A tryptophan, lying in a loop just before a Cys-Pro-Gln-Cys motif, marked the site on this bacterial thioredoxin family protein against which a nanobody was designed.

Target sequence: MQQDQATPIVNNQNQAEPSKQAGEYLAFSEQAFNSSTNQRILFFHAPWCPQCRDLDKDISANTVPAGVTIFKTDFDSSQDLKKKYGVTQQTTVVLVDSNGNLVKKFVAYDSPTLKSVVTNLL

Starting nanobody: QVQLQESGGGLVQAGGSLRLSCAASGSTSNIEYMGWYRQAPGKQREFVAISYEGKGYYAGSVKGRFTISRDNAKNTVYLQMNSLEPEDTAVYYCNVYADDRPYWGQGTQVTVSA

Folding the sequences together gives this model.
Amino acid sequence: MQQDQATPIVNNQNQAEPSKQAGEYLAFSEQAFNSSTNQRILFFHAPWCPQCRDLDKDISANTVPAGVTIFKTDFDSSQDLKKKYGVTQQTTVVLVDSNGNLVKKFVAYDSPTLKSVVTNLL
Amino acid sequence: QVQLQESGGGLVQAGGSLRLSCAASGSTSNIEYMGWYRQAPGKQREFVAISYEGKGYYAGSVKGRFTISRDNAKNTVYLQMNSLEPEDTAVYYCNVYADDRPYWGQGTQVTVSA
């Protein structure tokens, strides 16, 4: 009979520092938002707004910083989120803390680039 | 170049109505959207309503009370504001997007007294 040399690794009680996660650009969902361990940014996007489309393209064409997730959030239908974070204009980006509370807002309407979002929120 | 002329603001009692107009002139062949934003003193600018591709889009706070409409022959957008509340008090700005750039009116004051 063959020897079975595989042994399950017993869990090490010493904790390692978590590695920094890749930057992400995702459609908003409560599941993805609530399960994310990254810094979380909501991007309130309206399809009728060319500046929103420009920011969407710029985020997609570049690398979101490691440790950050940007959630593309529909401006027209996301009434509860807009109330929660005091969002009154499209192309608004919102940084939240680990509890989902507002840290900072930036209206990117006049400078719709990932660089401007990073500079003004992070 | 697009030039915007707003009209129709004023003072009205709560529950009243006003109709705002904004006429666009100049290079108007490539208008993508027309609409309205507002700003109260000490507050951030707020989206109110936009007319885009034959559809109206509204802020939640005004939906059902305000109606946006557009006369393409006159390049004019209208905002019919019904059931006005004191919280609607603001300077209302016409906004037109044309030739890959936004244009803003000078604003018209709307004041709703309790």

Structures and outcomes alike came from a model's prediction of the interface, and none was measured. Numbering is sequential along each chain, not by an antibody scheme.

At the start, the binder's Tyr33, Phe47, Ile50, Tyr52 and Tyr57 surrounded that tryptophan, target Trp48. Binder Tyr33 and Tyr97 rested against target Pro50, and binder Glu32 formed a salt bridge with target Arg53. Framework residues Gln44 to Phe47 ran alongside target Thr88.

The first design combined Tyr52Gln in CDR2 with Asn95Asp in CDR3 and gave a large predicted loss. Tyr52 had lain against target Trp48, whereas Asn95 had only grazed target Tyr109. The model could not place the variant reliably. Losing an aromatic neighbour of the tryptophan was a plausible cause, though the new charge may also have mattered.

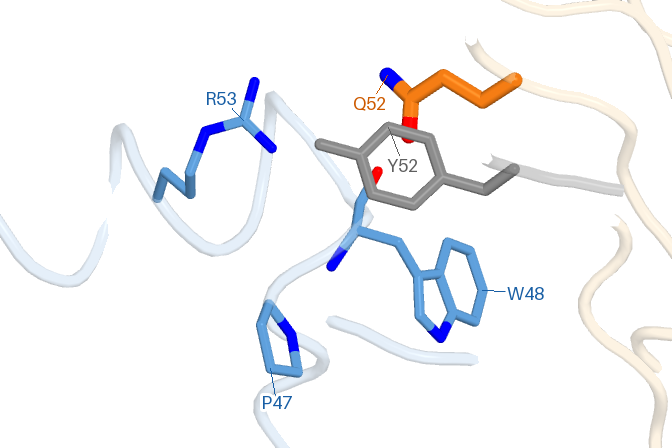
Tyr52Gln near target Pro47, Trp48 and Arg53, with the old side chain gray, the new one orange and the target's residues blue. Throughout, dashed lines are the polar contacts of just the one model drawn; the text goes by what most predictions agree on, which may be fewer bonds.

Ile50Val with Tyr57Phe, both in CDR2, was predicted to boost binding. Both smaller side chains still met target Trp48, although Phe57, lacking the hydroxyl, no longer reached target Asp76, and binder Arg45 stopped packing against target Gln89. These contacts did not explain the gain. Both substitutions were carried forward.

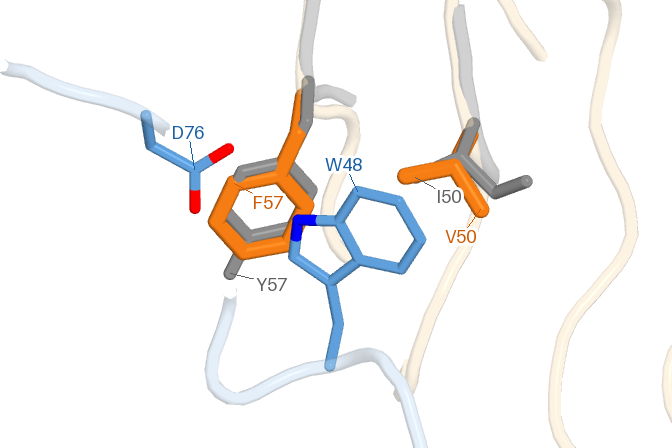
Ile50Val and Tyr57Phe beside target Trp48 and Asp76.

Glu32Arg in CDR1 and Pro102Leu in CDR3 made the nanobody much less likely to bind, by the model. Arg32 touched target Pro50 but replaced the salt bridge to target Arg53 with a nearby positive charge, suggesting repulsion. Leu102 reached target Tyr109, while binder Tyr33 lost contact with target Trp48.

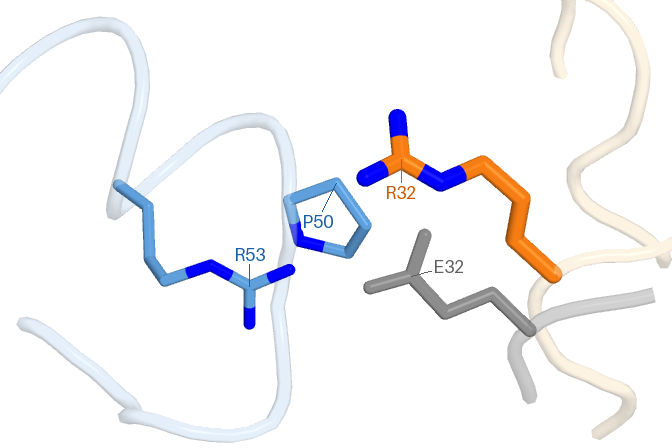
Glu32Arg with target Pro50 and Arg53.

Pairing Tyr33Arg in CDR1 with Tyr97Trp in CDR3 brought a large predicted loss. In the best design so far, Tyr33 touched target Trp48 and Pro50, and Tyr97 touched target Pro50 and Gln51. No dependable arrangement emerged for the variant. A charge and a bulkier ring may have fitted this largely nonpolar patch poorly.

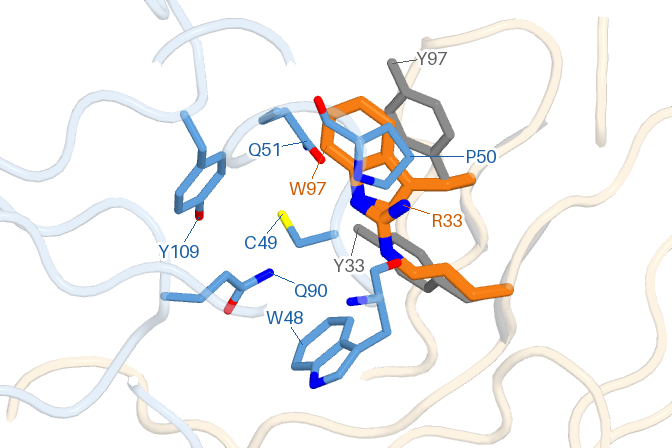
Tyr33Arg and Tyr97Trp, laid onto the earlier design's pose, near target Trp48, Pro50 and Gln51.

Val50Phe with Tyr97Leu was predicted to diminish binding sharply. The binder's position became uncertain, leaving only the old contacts to interpret. Phenylalanine may have crowded target Trp48 where valine had fitted, and leucine offered no flat ring to lay against target Pro50 and Gln51.

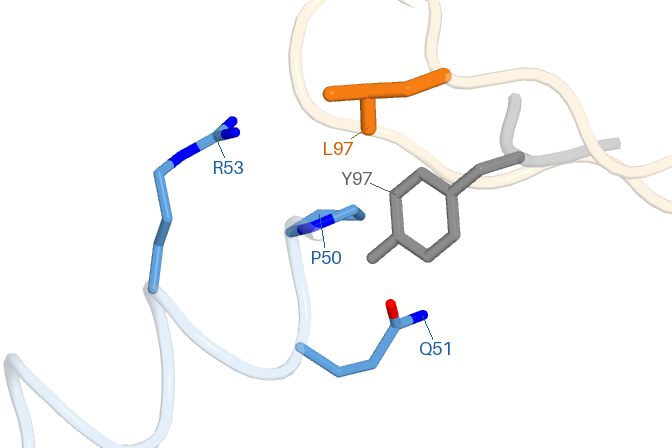
Tyr97Leu beside target Pro50, Gln51 and Arg53.

The design carrying Glu32Trp and Val50Leu was far less likely to bind, by the model. It gave up the charge that had paired with target Arg53 and reshaped a side chain touching target Trp48. Either could have been costly, but the modelled complex was too uncertain to interpret.

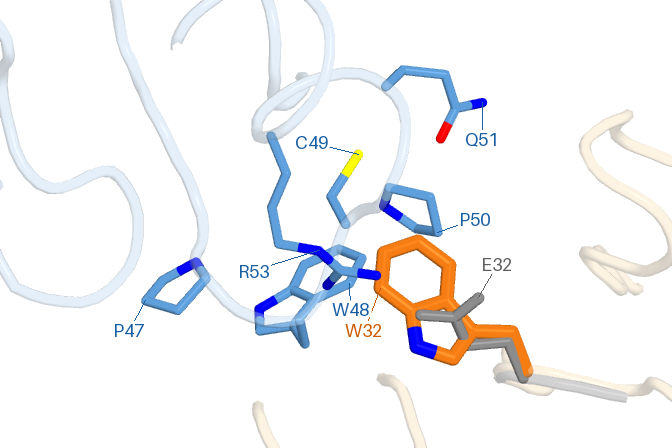
Glu32Trp, superimposed on the earlier design's pose, near target Trp48, Pro50 and Arg53.

Phe57Tyr together with Pro102Glu produced a predicted loss. Tyr57 regained target Asp76, and Glu102 hydrogen-bonded to target Tyr109, whereas the proline had only brushed target Gln51. Elsewhere, binder Gln44 lost its hydrogen bond to the backbone of target Gly86, and binder Tyr97 parted from target Gln51. The new contacts may not have repaid those lost.

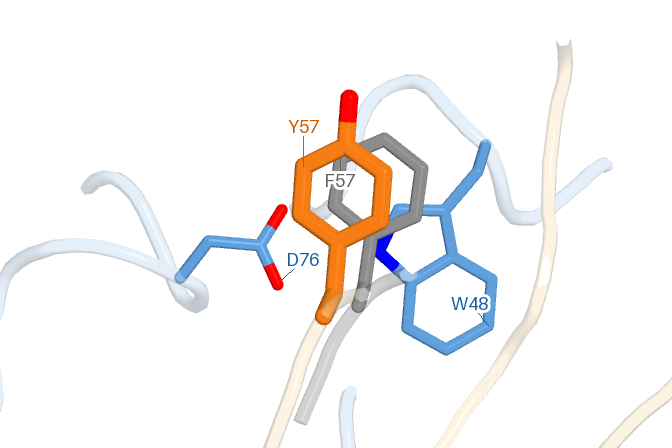
Phe57Tyr with target Trp48 and Asp76.

Tyr33Gly together with Phe57Tyr produced a predicted gain. Glycine gave up the ring's contacts with target Trp48 and Pro50, while Tyr57 again reached target Asp76. In CDR3, Tyr97 left target Gln51 but gained hydrogen bonds to target Gln90 and Tyr109, and Asp100 settled against target Pro50. Removing the ring may have let that loop approach more closely, although neither substitution was tested alone. This became the best design so far.

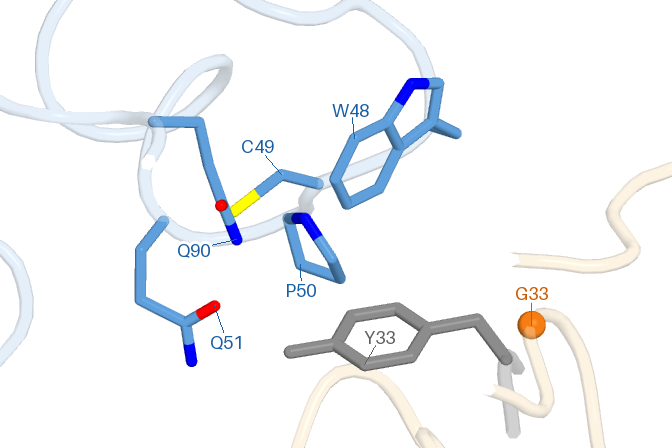
Tyr33Gly near target Trp48, Pro50 and Gln90.

Val50Ile and Pro102Glu were predicted to diminish binding. Isoleucine kept the contact with target Trp48, and Glu102 added a hydrogen bond to target Tyr109, which the proline had been touching. However, binder Asp100 lost both its contact with target Pro50 and a salt bridge it had formed with target Arg53. Both designs containing Glu102 had thus shed contacts elsewhere, hinting that the rigid proline helped position CDR3.

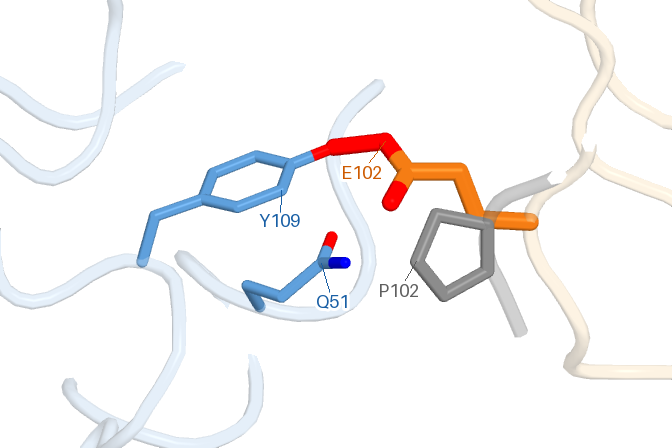
Pro102Glu beside target Gln51 and Tyr109.

With Tyr52Met and Pro102Phe came a large predicted loss. The original residues had rested against target Trp48 and Tyr109, respectively, and the model found no convincing fit without them. Both replacements were hydrophobic, so shape and rigidity may have mattered more than nonpolar character alone.

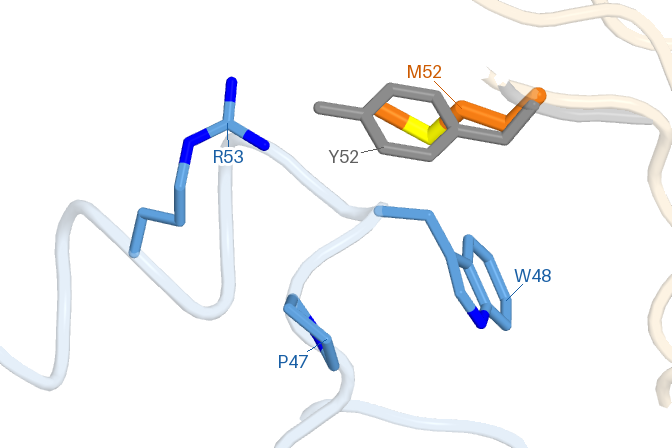
Tyr52Met, laid onto the earlier design's pose, near target Pro47, Trp48 and Arg53.

Tyr97Phe plus Pro102Phe left the nanobody much less likely to bind, by the model. Phe97 retained a ring but lacked the hydroxyl suited to hydrogen bonding with target Gln90 and Tyr109. The variant could not be placed with confidence, and because Pro102Phe was again present, the hydroxyl's importance remained an inference.

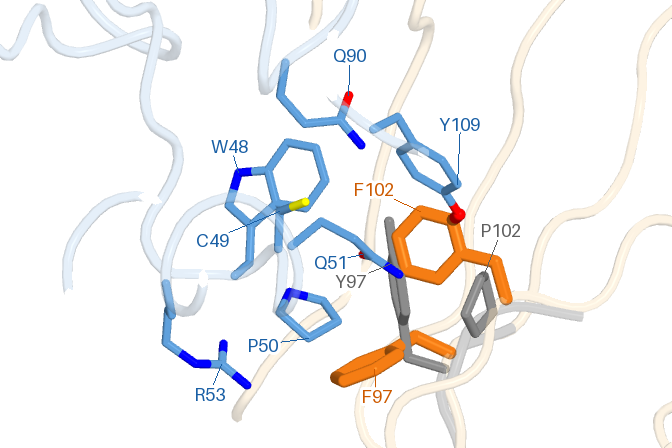
Tyr97Phe and Pro102Phe near target Pro50, Gln90 and Tyr109.

Tyr57Ala with Asp100Gln was predicted to diminish binding greatly. Alanine still touched target Trp48 but fell short of target Asp76. Neutral Gln100 kept neither the salt bridge to target Arg53 nor the contact with target Pro50, and merely skimmed target Asp54. Both reduced surface coverage and lost charge pairing could have contributed.

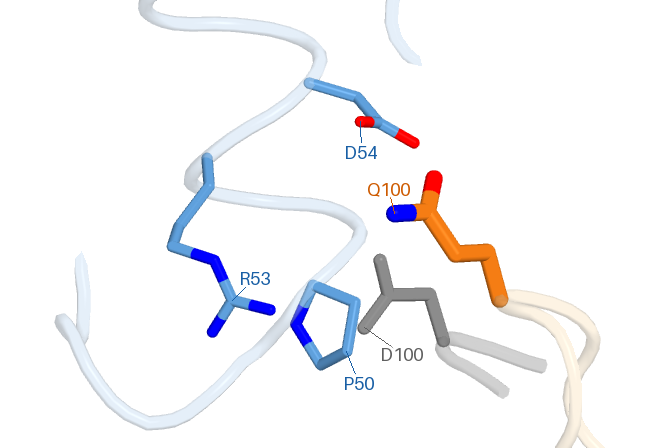
Asp100Gln with target Pro50, Arg53 and Asp54.

The neighbouring CDR2 substitutions Tyr57Thr and Tyr58Ser gave a large predicted loss. Thr57 retained target Asp76 but lost target Trp48, while position 58 hardly met target Gln79 before or after. Binder Gln44 also lost its hydrogen bond to target Thr88, and binder Pro102 left target Tyr109. Like alanine, threonine was probably too small to replace the ring at 57.

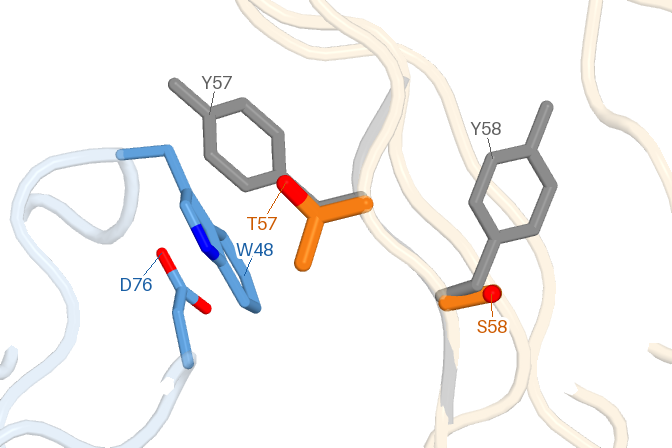
Tyr57Thr and Tyr58Ser with target Trp48 and Asp76.

Gly56Thr in CDR2 and Asp99Gly in CDR3 made the nanobody more likely to bind, by the model. Neither position touched the target consistently, before or after, although binder Tyr97 exchanged its hydrogen bond to target Gln90 for one to target Gln51. The contacts offered no clear explanation, and altered loop flexibility was only a possibility. Both substitutions were kept.

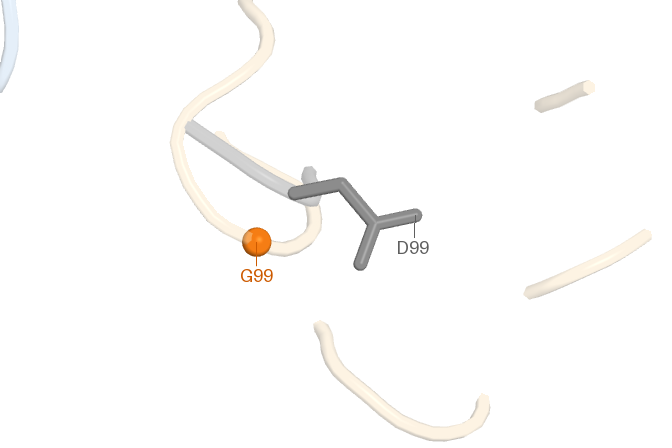
Asp99Gly, with no target residue close enough to be drawn.

Val50Arg combined with Tyr52Leu was predicted to diminish binding severely. Both original side chains had bordered target Trp48, and the variant had no trustworthy placement. A long, charged arginine probably suited that nonpolar space poorly, while leucine removed an aromatic partner.

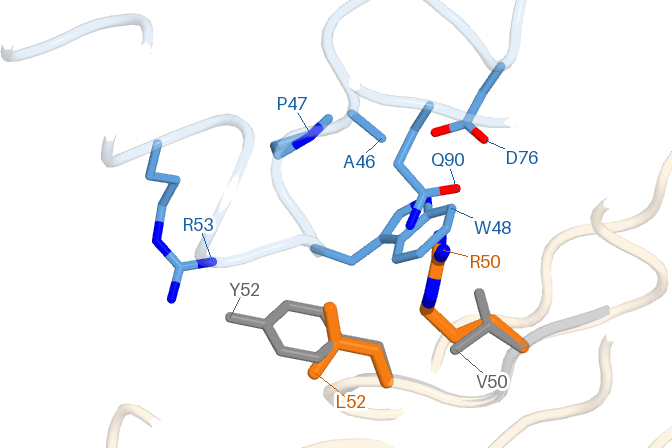
Val50Arg and Tyr52Leu, superimposed on the earlier design's pose, near target Trp48, Arg53 and Asp76.

Tyr97Ser and Asp100Tyr resulted in a large predicted loss. Serine still touched target Pro50 but lacked the hydrogen bonds to target Gln51 and Tyr109. Tyr100 lay against target Asp54, giving up target Pro50 and the salt bridge to target Arg53. A new hydrogen bond from binder Tyr52 to that arginine apparently did not compensate.

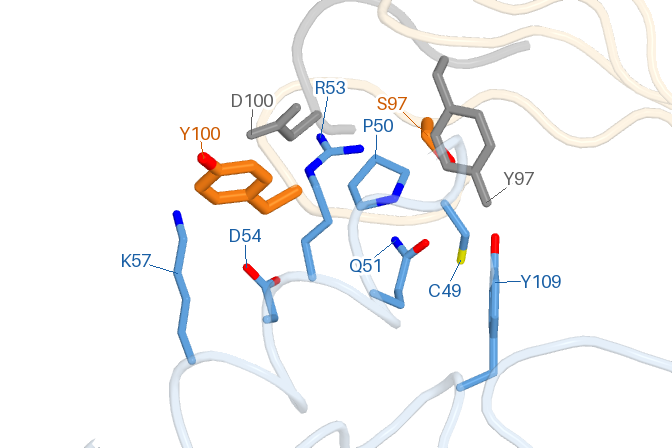
Tyr97Ser and Asp100Tyr near target Pro50, Gln51, Arg53, Asp54 and Tyr109.

The best design overall carried Tyr33Gly, Ile50Val, Gly56Thr and Asp99Gly, with position 57 back at tyrosine. By the model, it was far more likely to bind than the starting nanobody, and its interface was predicted with confidence.

Final nanobody: QVQLQESGGGLVQAGGSLRLSCAASGSTSNIEGMGWYRQAPGKQREFVAVSYEGKTYYAGSVKGRFTISRDNAKNTVYLQMNSLEPEDTAVYYCNVYAGDRPYWGQGTQVTVSA

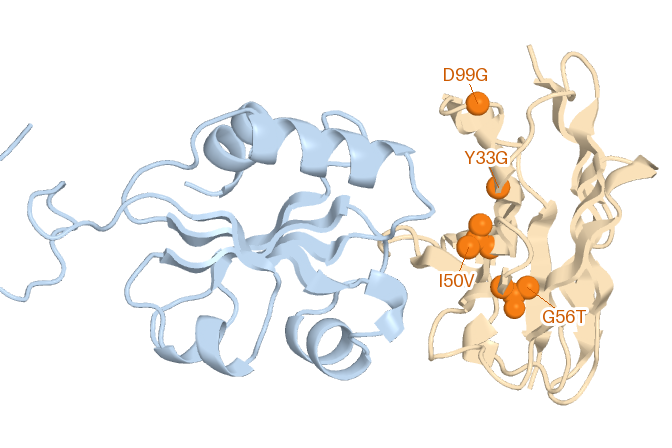
The whole final complex, with the target pale blue, the binder pale orange and the side chains that differ from the start as orange spheres.

The predictions favored a binder that enclosed target Trp48 with aromatic rings at 47, 52 and 57 and a compact nonpolar residue such as valine at 50. In CDR3, they favored tyrosine at 97, covering target Pro50 while hydrogen-bonding to target Gln51 and Tyr109, and aspartate at 100, opposite target Arg53. The framework supplied contacts that no substitution tested: Tyr37 with target Gln90, Gln44 to Phe47 along the target loop around Thr88, and Trp104 against target Tyr109. Glycine at 33 and 99 and threonine at 56 accompanied predicted gains without steadily touching the target.

The predictions argued against bulk or charge at binder position 50, removing the rings at 52 or 57, a positive charge facing target Arg53, and replacing the binder's Tyr97, Asp100 or Pro102. Because substitutions always came in pairs, each of these single-position preferences remained an inference.